Client: How does the starting antibody Fv sit on its target, replication protein A3 from Percomorphaceae?

Target: MAGILDVPKPRITCSLLSQYISRPVCFVGRVEKVHPTGKTFTVADGEGKIATVELNDPLEEGLSGIVEVIGMVSNKGVLMASTYNLLREDKGIPFDLELYTEALKVIHDFPQHYPFEVAASG

Starting design: VH: EVQLVQSGAEVKKPGESLKISCKGSGYTDTNYVDAWVRQMPGKGLEWMGMIFSDDLRTRYSPSFQGQVTISADKSITTAYLQWSSLKASDTAMYYCARMIIENDELSMYWGQGTLVTVSS VL: DIVMTQTPLSSPVTLGQPASISCRSSQSLDEPVGGTWLSWLQQRPGQPPRLLIYKVSDRASGVPDRFSGSGAGTDFTLKISRVEAEDVGVYYCMQLYLARLTFGGGTKVEIK

Structure prediction before any mutation:
Amino acid sequence: MAGILDVPKPRITCSLLSQYISRPVCFVGRVEKVHPTGKTFTVADGEGKIATVELNDPLEEGLSGIVEVIGMVSNKGVLMASTYNLLREDKGIPFDLELYTEALKVIHDFPQHYPFEVAASG
Amino acid sequence: EVQLVQSGAEVKKPGESLKISCKGSGYTDTNYVDAWVRQMPGKGLEWMGMIFSDDLRTRYSPSFQGQVTISADKSITTAYLQWSSLKASDTAMYYCARMIIENDELSMYWGQGTLVTVSS
Amino acid sequence: DIVMTQTPLSSPVTLGQPASISCRSSQSLDEPVGGTWLSWLQQRPGQPPRLLIYKVSDRASGVPDRFSGSGAGTDFTLKISRVEAEDVGVYYCMQLYLARLTFGGGTKVEIK
């Protein structure tokens, strides 16, 4: 998808996947399971709900920790990744996935108080 | 039920090209991976590479990268293994194996094998 | 790359007696989020391989319960509790890891 990197990508959680079918999104979650072929992996949001990520190129190395996935949501609710980034938790404050997820829920539930889409802060 | 039928045995000379096939039956909408495996006479199994059914991307073993081409025709559920110039050392049995991995389970189906003999 | 070494190379057994086949990998096959996808194949004489065991210990459909797998890390074992005539053949351990397949060298089981 040549244009996906040029548009704002709403940040979503698993509960919003069905509302974003065929739309570019940014999803942040914890890697829970990597398929043995490396073509897909699953991620959990801060509520522990699971989404499946599909890659164009299979992983060449093991993957764990918190990832940011940028891609399109398929008709089946699969995150079709254009790219992904491993978020650093090396020695600073760990990424608070639960807090992140709660913040997104507030922003999406009260759009009148937050009149902008939650996009990846890059 | 998935069945894989491979193309028939081949007798070739060094330098000739060859394309062998592996056709699946027992229709499924499930994504799968087709692997090609070489077994030289009296030897064990060697993975050559694989192709993904959903987007036809390939992954090659380092030992076979650049030596063969793996492809597929999704419309007839057929995978191919291809040489542009055969060598006598390519004499072997070649198997295709279809892997389906769903719900933490592996299903694996094997073709009957294609014997390729390369001699002058 | 991972190398998998099988022992013994040949295992002659008396009918009805147990057989045990070892597979040792050059590095751990355990993945914290990927699982351990160590499998066992059986190749009867003149036949293609077939899957016996996947994920170390899970029997594939239609595989008799006399076949069992165990192990962790770098050491894995296939056991046949009571060898039958139909069990003659070559057994291979196999690892599937991130779209790569690796086979052990094989262990021939034959009736004494």
């Amino acid at each position: 998808m040549a244009g996906i990197l040029d548009v704002p990508k709403p940040r979503i959680t698993c509960s919003l996947l069905s509302q974003y079918i065929s739309r570019p999104v940014c999803f942040v979650g914890r890697v829970e399971k990597v398929h043995p072929t490396g073509k897909t992996f699953t991620v959990a949001d801060g509520e522990g709900k699971i989404a499946t990520v599909e890659l164009n190129d299979p992983l060449e190395e093991g993957l764990s920790g918190i990832v940011e996935v940028i891609g399109m949501v398929s008709n089946k609710g699969v995150l079709m990744a254009s790219t992904y980034n491993l978020l650093r938790e090396d020695k600073g404050i760990p990424f608070d996935l639960e807090l992140y997820t709660e913040a997104l829920k507030v922003i999406h539930d009260f759009p009148q108080h937050y009149p902008f889409e939650v996009a990846a802060s890059g | 039920e998935v069945q894989l039928v491979q193309s028939g045995a081949e007798v070739k000379k060094p330098g000739e090209s060859l394309k062998i096939s592996c056709k699946g039956s027992g229709y499924t909408d499930t994504n799968y991976v087709d692997a090609w495996v070489r077994q030289m006479p009296g030897k064990g199994l060697e993975w050559m590479g694989m192709i993904f059914s959903d987007d036809l991307r390939t992954r090659y073993s380092p030992s076979f990268q650049g030596q063969v081409t793996i492809s597929a025709d999704k419309s007839i559920t057929t995978a191919y293994l291809q040489w542009s110039s055969l060598k006598a050392s390519d004499t072997a049995m070649y198997y295709c194996a279809r892997m389906i991995i769903e719900n933490d389970e592996l299903s694996m189906y094997w073709g009957q094998g294609t014997l390729v003999t390369v001699s002058s | 790359d991972i190398v998998m070494t099988q022992t013994p190379l040949s295992s002659p057994v008396t009918l009805g007696q147990p057989a045990s086949i070892s597979c040792r990998s050059s590095q751990s096959l355990d993945e914290p989020v990927g699982g351990t996808w160590l499998s066992w194949l059986q190749q009867r004489p003149g036949q293609p391989p077939r899957l016996l065991i996947y994920k170390v210990s899970d029997r594939a459909s239609g595989v008799p319960d006399r076949f069992s797998g165990s192990g962790a890390g770098t050491d894995f074992t296939l056991k046949i509790s009571r060898v039958e005539a139909e069990d003659v053949g070559v057994y291979y351990c196999m690892q599937l890891y991130l779209a790569r397949l690796t086979f052990g060298g094989g262990t021939k089981v034959e009736i004494k």

Consultant: It covers a strand and neighbouring loops, centring on target Pro36. With each chain numbered sequentially, heavy-chain Ile101 and light-chain Trp37 and Leu96 surround that proline, while light-chain Leu98 and Ala99 hydrogen-bond, backbone to backbone, with target Pro36 and Thr37 respectively. Heavy-chain Asp54 and Asp55 form salt bridges with target Lys39, as heavy-chain Asp104 does with target Lys33. All structures and binding effects here are computed, not measured, and may be mistaken.

Client: What does heavy-chain Asp104 to Glu do?

Consultant: Predicted binding is about the same. The longer side chain keeps the salt bridge to target Lys33 and also rests against it, without evident benefit. The starting design remains the incumbent, the best so far.

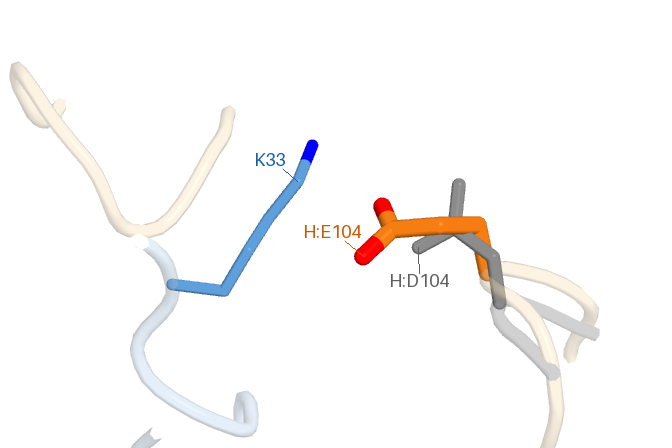
Heavy-chain Asp104 to Glu beside target Lys33, with the old side chain gray, the new one orange and the target blue. The close-ups each come from a single predicted structure, whose polar contacts are dashed; only those that persist from model to model count as bonds in the text.

Client: And light-chain Leu98 to Asp?

Consultant: That is predicted to impair binding severely. Leucine lies against target Leu59, Glu60 and Glu61, whereas the variant has no reliable pose. Aspartate probably gives up that packing and brings negative charge to an already acidic loop.

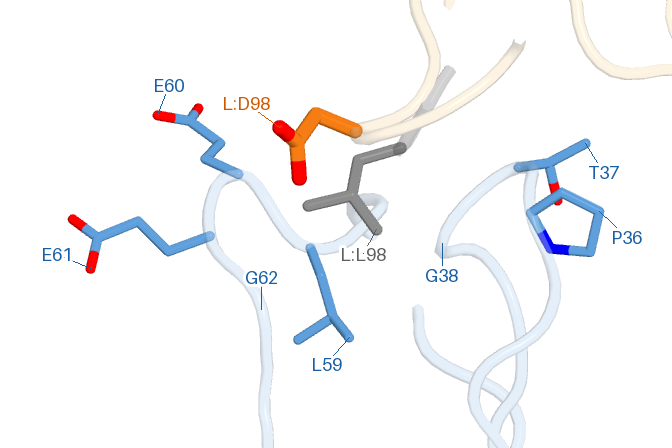
Light-chain Leu98 to Asp, overlaid on the incumbent's pose, near target Pro36, Leu59, Glu60 and Glu61.

Client: What about heavy-chain Asp104 to Leu with light-chain Gly34 to Ala?

Consultant: Predicted binding is far weaker, and the variant cannot be placed with confidence. Leucine cannot keep the salt bridge to target Lys33, and alanine may crowd a spot where glycine only grazes target Val34. Either edit could be responsible.

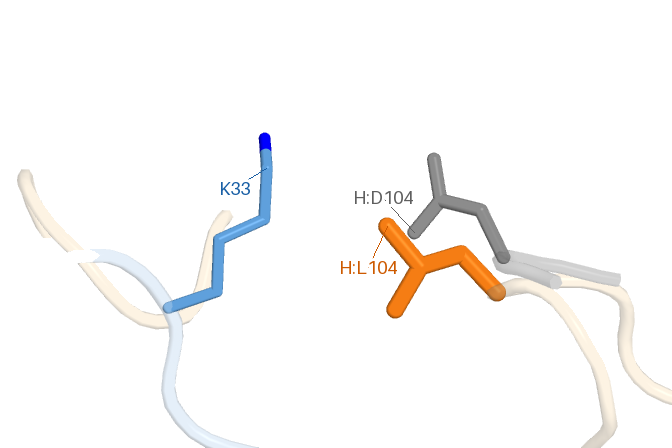
Heavy-chain Asp104 to Leu beside target Lys33.

Client: Suppose heavy-chain Asp104 to Lys comes with light-chain Tyr97 to Phe?

Consultant: The pair is predicted to impair binding greatly, leaving the pose uncertain. Lysine would face target Lys33 with a like charge, while phenylalanine lacks the hydroxyl that presumably makes tyrosine's hydrogen bond to the target Gly62 backbone. Their effects cannot be separated.

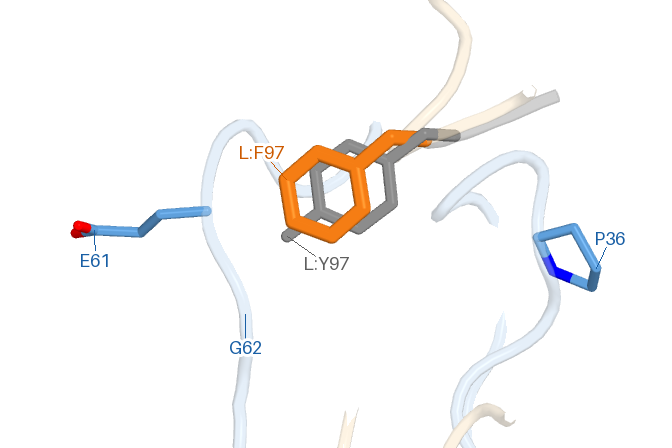
Light-chain Tyr97 to Phe near target Pro36, Glu61 and Gly62.

Client: How does heavy-chain Ile101 to Ser fare?

Consultant: Much weaker binding is predicted, with no dependable pose. Isoleucine presses against target His35 and Pro36, and its backbone hydrogen-bonds to that histidine. Serine could still offer the backbone bond, so lost nonpolar bulk is the likelier cause.

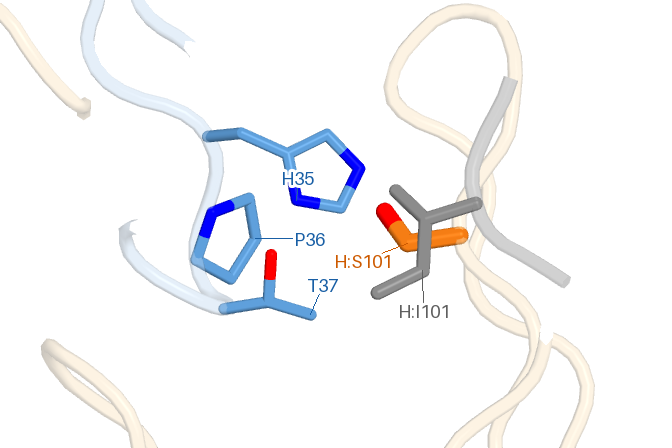
Heavy-chain Ile101 to Ser beside target His35, Pro36 and Thr37.

Client: What of light-chain Leu96 to Gln together with light-chain Leu98 to Ile?

Consultant: Predicted binding is much weaker, and no trustworthy pose emerges. Glutamine puts a polar group where leucine meets target Pro36. Isoleucine branches nearer the backbone, which might disturb the hydrogen bond to that proline or the fit along target Leu59 to Glu61. Neither edit can be blamed alone.

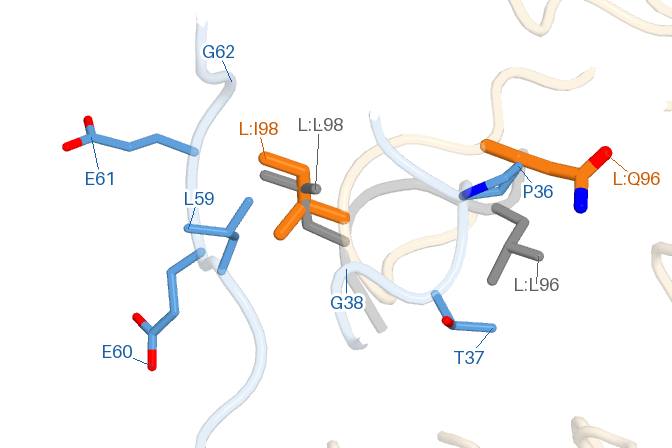
Light-chain Leu96 to Gln and Leu98 to Ile near target Pro36, Leu59, Glu60 and Glu61.

Client: And heavy-chain Ile101 to Thr?

Consultant: This is predicted to impair binding heavily, so the starting design is still the incumbent. The variant's placement is unresolved. Threonine branches like isoleucine but is smaller and polar, suggesting that branching alone does not satisfy target His35 and Pro36.

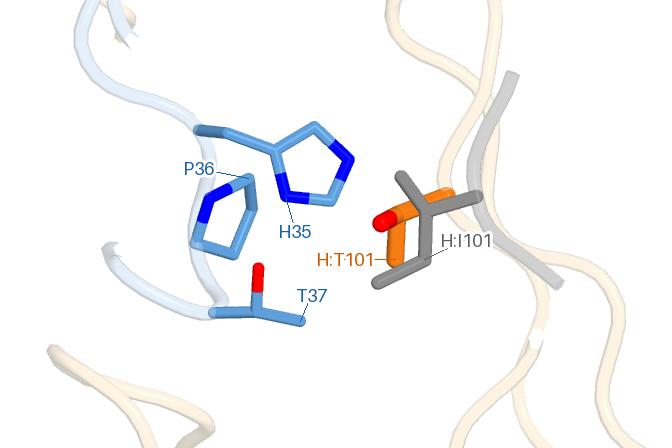
Heavy-chain Ile101 to Thr beside target His35, Pro36 and Thr37.

Client: What about light-chain Glu31 to Lys with light-chain Ala99 to Gly?

Consultant: Predicted binding is stronger, and both edits enter the incumbent. Glycine gives up alanine's contact with target Pro58, but its backbone now bonds to that of target Pro36 as well as Thr37, perhaps through added flexibility. Elsewhere, heavy-chain Arg59 gains a hydrogen bond to the target Leu59 backbone, and light-chain Val33 meets target Val31. Neither residue at light-chain position 31 touches the target consistently, yet the charge reversal could matter, so the credit stays with the pair.

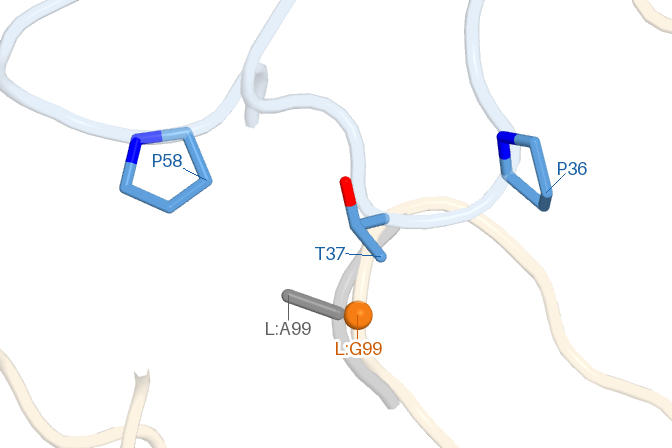
Light-chain Ala99 to Gly near target Pro36, Thr37 and Pro58.

Client: What happens with light-chain Val33 to Asn?

Consultant: The edit is predicted to improve binding and is carried forward. Asparagine keeps the backbone bond with target Val34 and still lies against target Val31 and Glu32. It loses packing against target Val34 and Ser64 but adds a hydrogen bond to the target Leu63 backbone. That bond plausibly outweighs the losses, even with heavy-chain Arg57 now near the like charge of target Lys39.

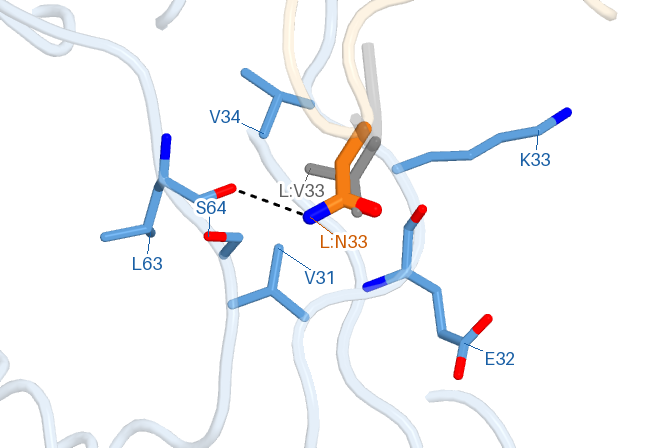
Light-chain Val33 to Asn among target Val31, Glu32, Val34, Leu63 and Ser64.

Client: And heavy-chain Asp55 to Asn?

Consultant: Stronger binding is predicted, making this variant the incumbent. The salt bridge to target Lys39 becomes a hydrogen bond, and asparagine also bonds to the target Asn56 backbone. An amide can donate hydrogen bonds where a carboxylate cannot, and it may ease charge crowding beside heavy-chain Asp54, which still pairs with the lysine. Meanwhile, heavy-chain Arg57 loses its own bond to the target Asn56 backbone and its unfavorable closeness to target Lys39, and heavy-chain Phe52 no longer rests on target Thr37.

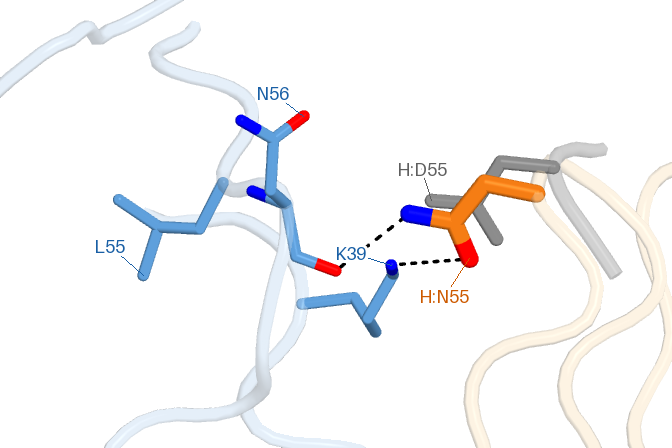
Heavy-chain Asp55 to Asn near target Lys39, Leu55 and Asn56.

Client: How does light-chain Asn33 to Thr compare?

Consultant: Predicted binding is essentially unchanged, so the incumbent keeps asparagine. Threonine preserves the hydrogen bonds to target Val34 and Leu63 and the contact with target Val31, trading target Glu32 for Ser64. Either small polar side chain seems to serve.

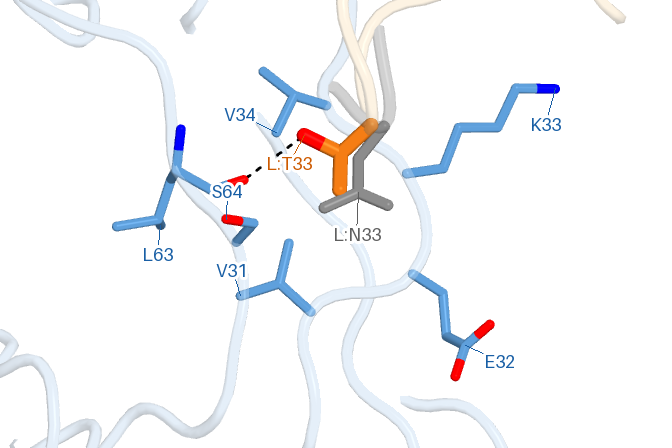
Light-chain Asn33 to Thr among target Val31, Glu32, Val34, Leu63 and Ser64.

Client: What about light-chain Trp37 to Ser with light-chain Gly99 to Thr?

Consultant: Together they are predicted to impair binding sharply, and the pose becomes doubtful. Serine removes the broad ring lying against target Pro36, while threonine may hinder the backbone bonds that glycine makes with target Pro36 and Thr37. Each edit's share is unknown.

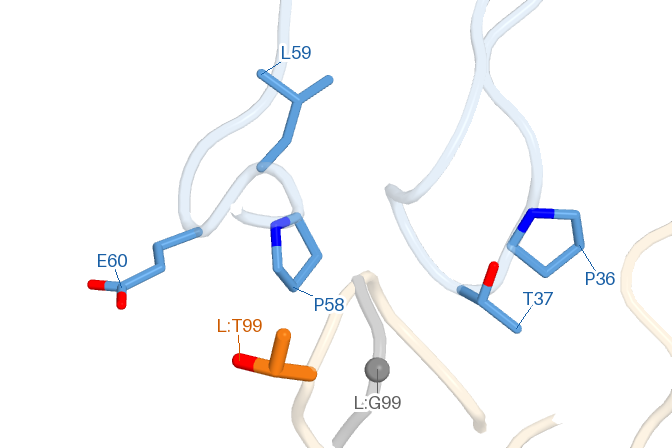
Light-chain Gly99 to Thr near target Pro36, Thr37 and Pro58.

Client: What does heavy-chain Ile101 to Arg do?

Consultant: It makes predicted binding far weaker. Arginine touches target His35 and Thr37 and gains a salt bridge to target Glu54, but loses the contact with target Pro36 and the backbone bond to His35. Heavy-chain Asn55 also loses its hydrogen bond to target Lys39. The new charge pair apparently cannot replace isoleucine's fit.

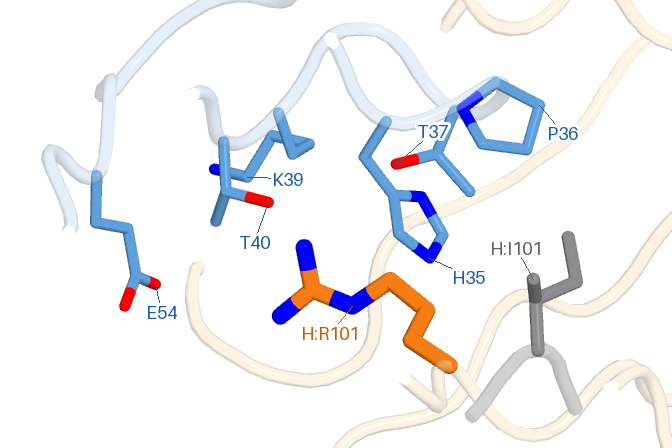
Heavy-chain Ile101 to Arg near target His35, Pro36, Thr37, Lys39 and Glu54.

Client: And light-chain Leu96 to Asp?

Consultant: Far weaker binding is predicted, without a credible pose. Leucine sits against target Pro36, and burying a carboxylate beside that nonpolar ring is probably costly. The incumbent stands.

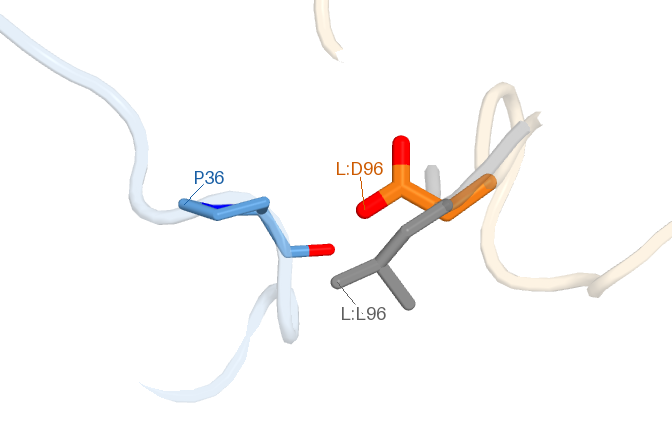
Light-chain Leu96 to Asp, overlaid on the incumbent's pose, beside target Pro36.

Client: Which design comes out best overall?

Consultant: The one carrying light-chain Glu31 to Lys, Val33 to Asn and Ala99 to Gly, plus heavy-chain Asp55 to Asn. Its predicted binding is far stronger than the starting design's, and its interface is modelled with confidence.

Final design: VH: EVQLVQSGAEVKKPGESLKISCKGSGYTDTNYVDAWVRQMPGKGLEWMGMIFSDNLRTRYSPSFQGQVTISADKSITTAYLQWSSLKASDTAMYYCARMIIENDELSMYWGQGTLVTVSS VL: DIVMTQTPLSSPVTLGQPASISCRSSQSLDKPNGGTWLSWLQQRPGQPPRLLIYKVSDRASGVPDRFSGSGAGTDFTLKISRVEAEDVGVYYCMQLYLGRLTFGGGTKVEIK

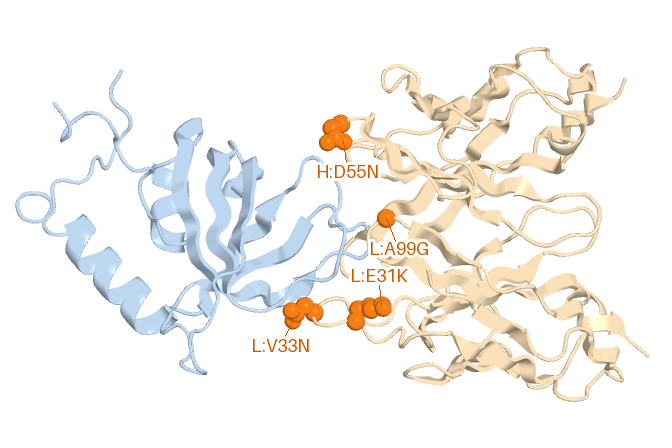
The final complex, with the target pale blue, the binder pale orange and side chains that differ from the start as orange spheres.

Client: So what does this target want from a binder?

Consultant: The predictions favor nonpolar packing around target Pro36 from heavy-chain Ile101 and light-chain Leu96, with light-chain Leu98 along the neighbouring loop. They disfavor aspartate at either leucine, and serine, threonine or arginine at the isoleucine.

Around that core, they favor hydrogen bonds to the target's backbone, from asparagine or threonine at light-chain position 33 and asparagine at heavy-chain position 55. Light-chain Gly99 fits that pattern, though its predicted benefit appears only alongside light-chain Lys31.

Either acidic residue suits heavy-chain position 104, opposite target Lys33. Keeping that charge, along with light-chain Trp37 and Tyr97, looks prudent, although the evidence against replacing them comes only from paired edits.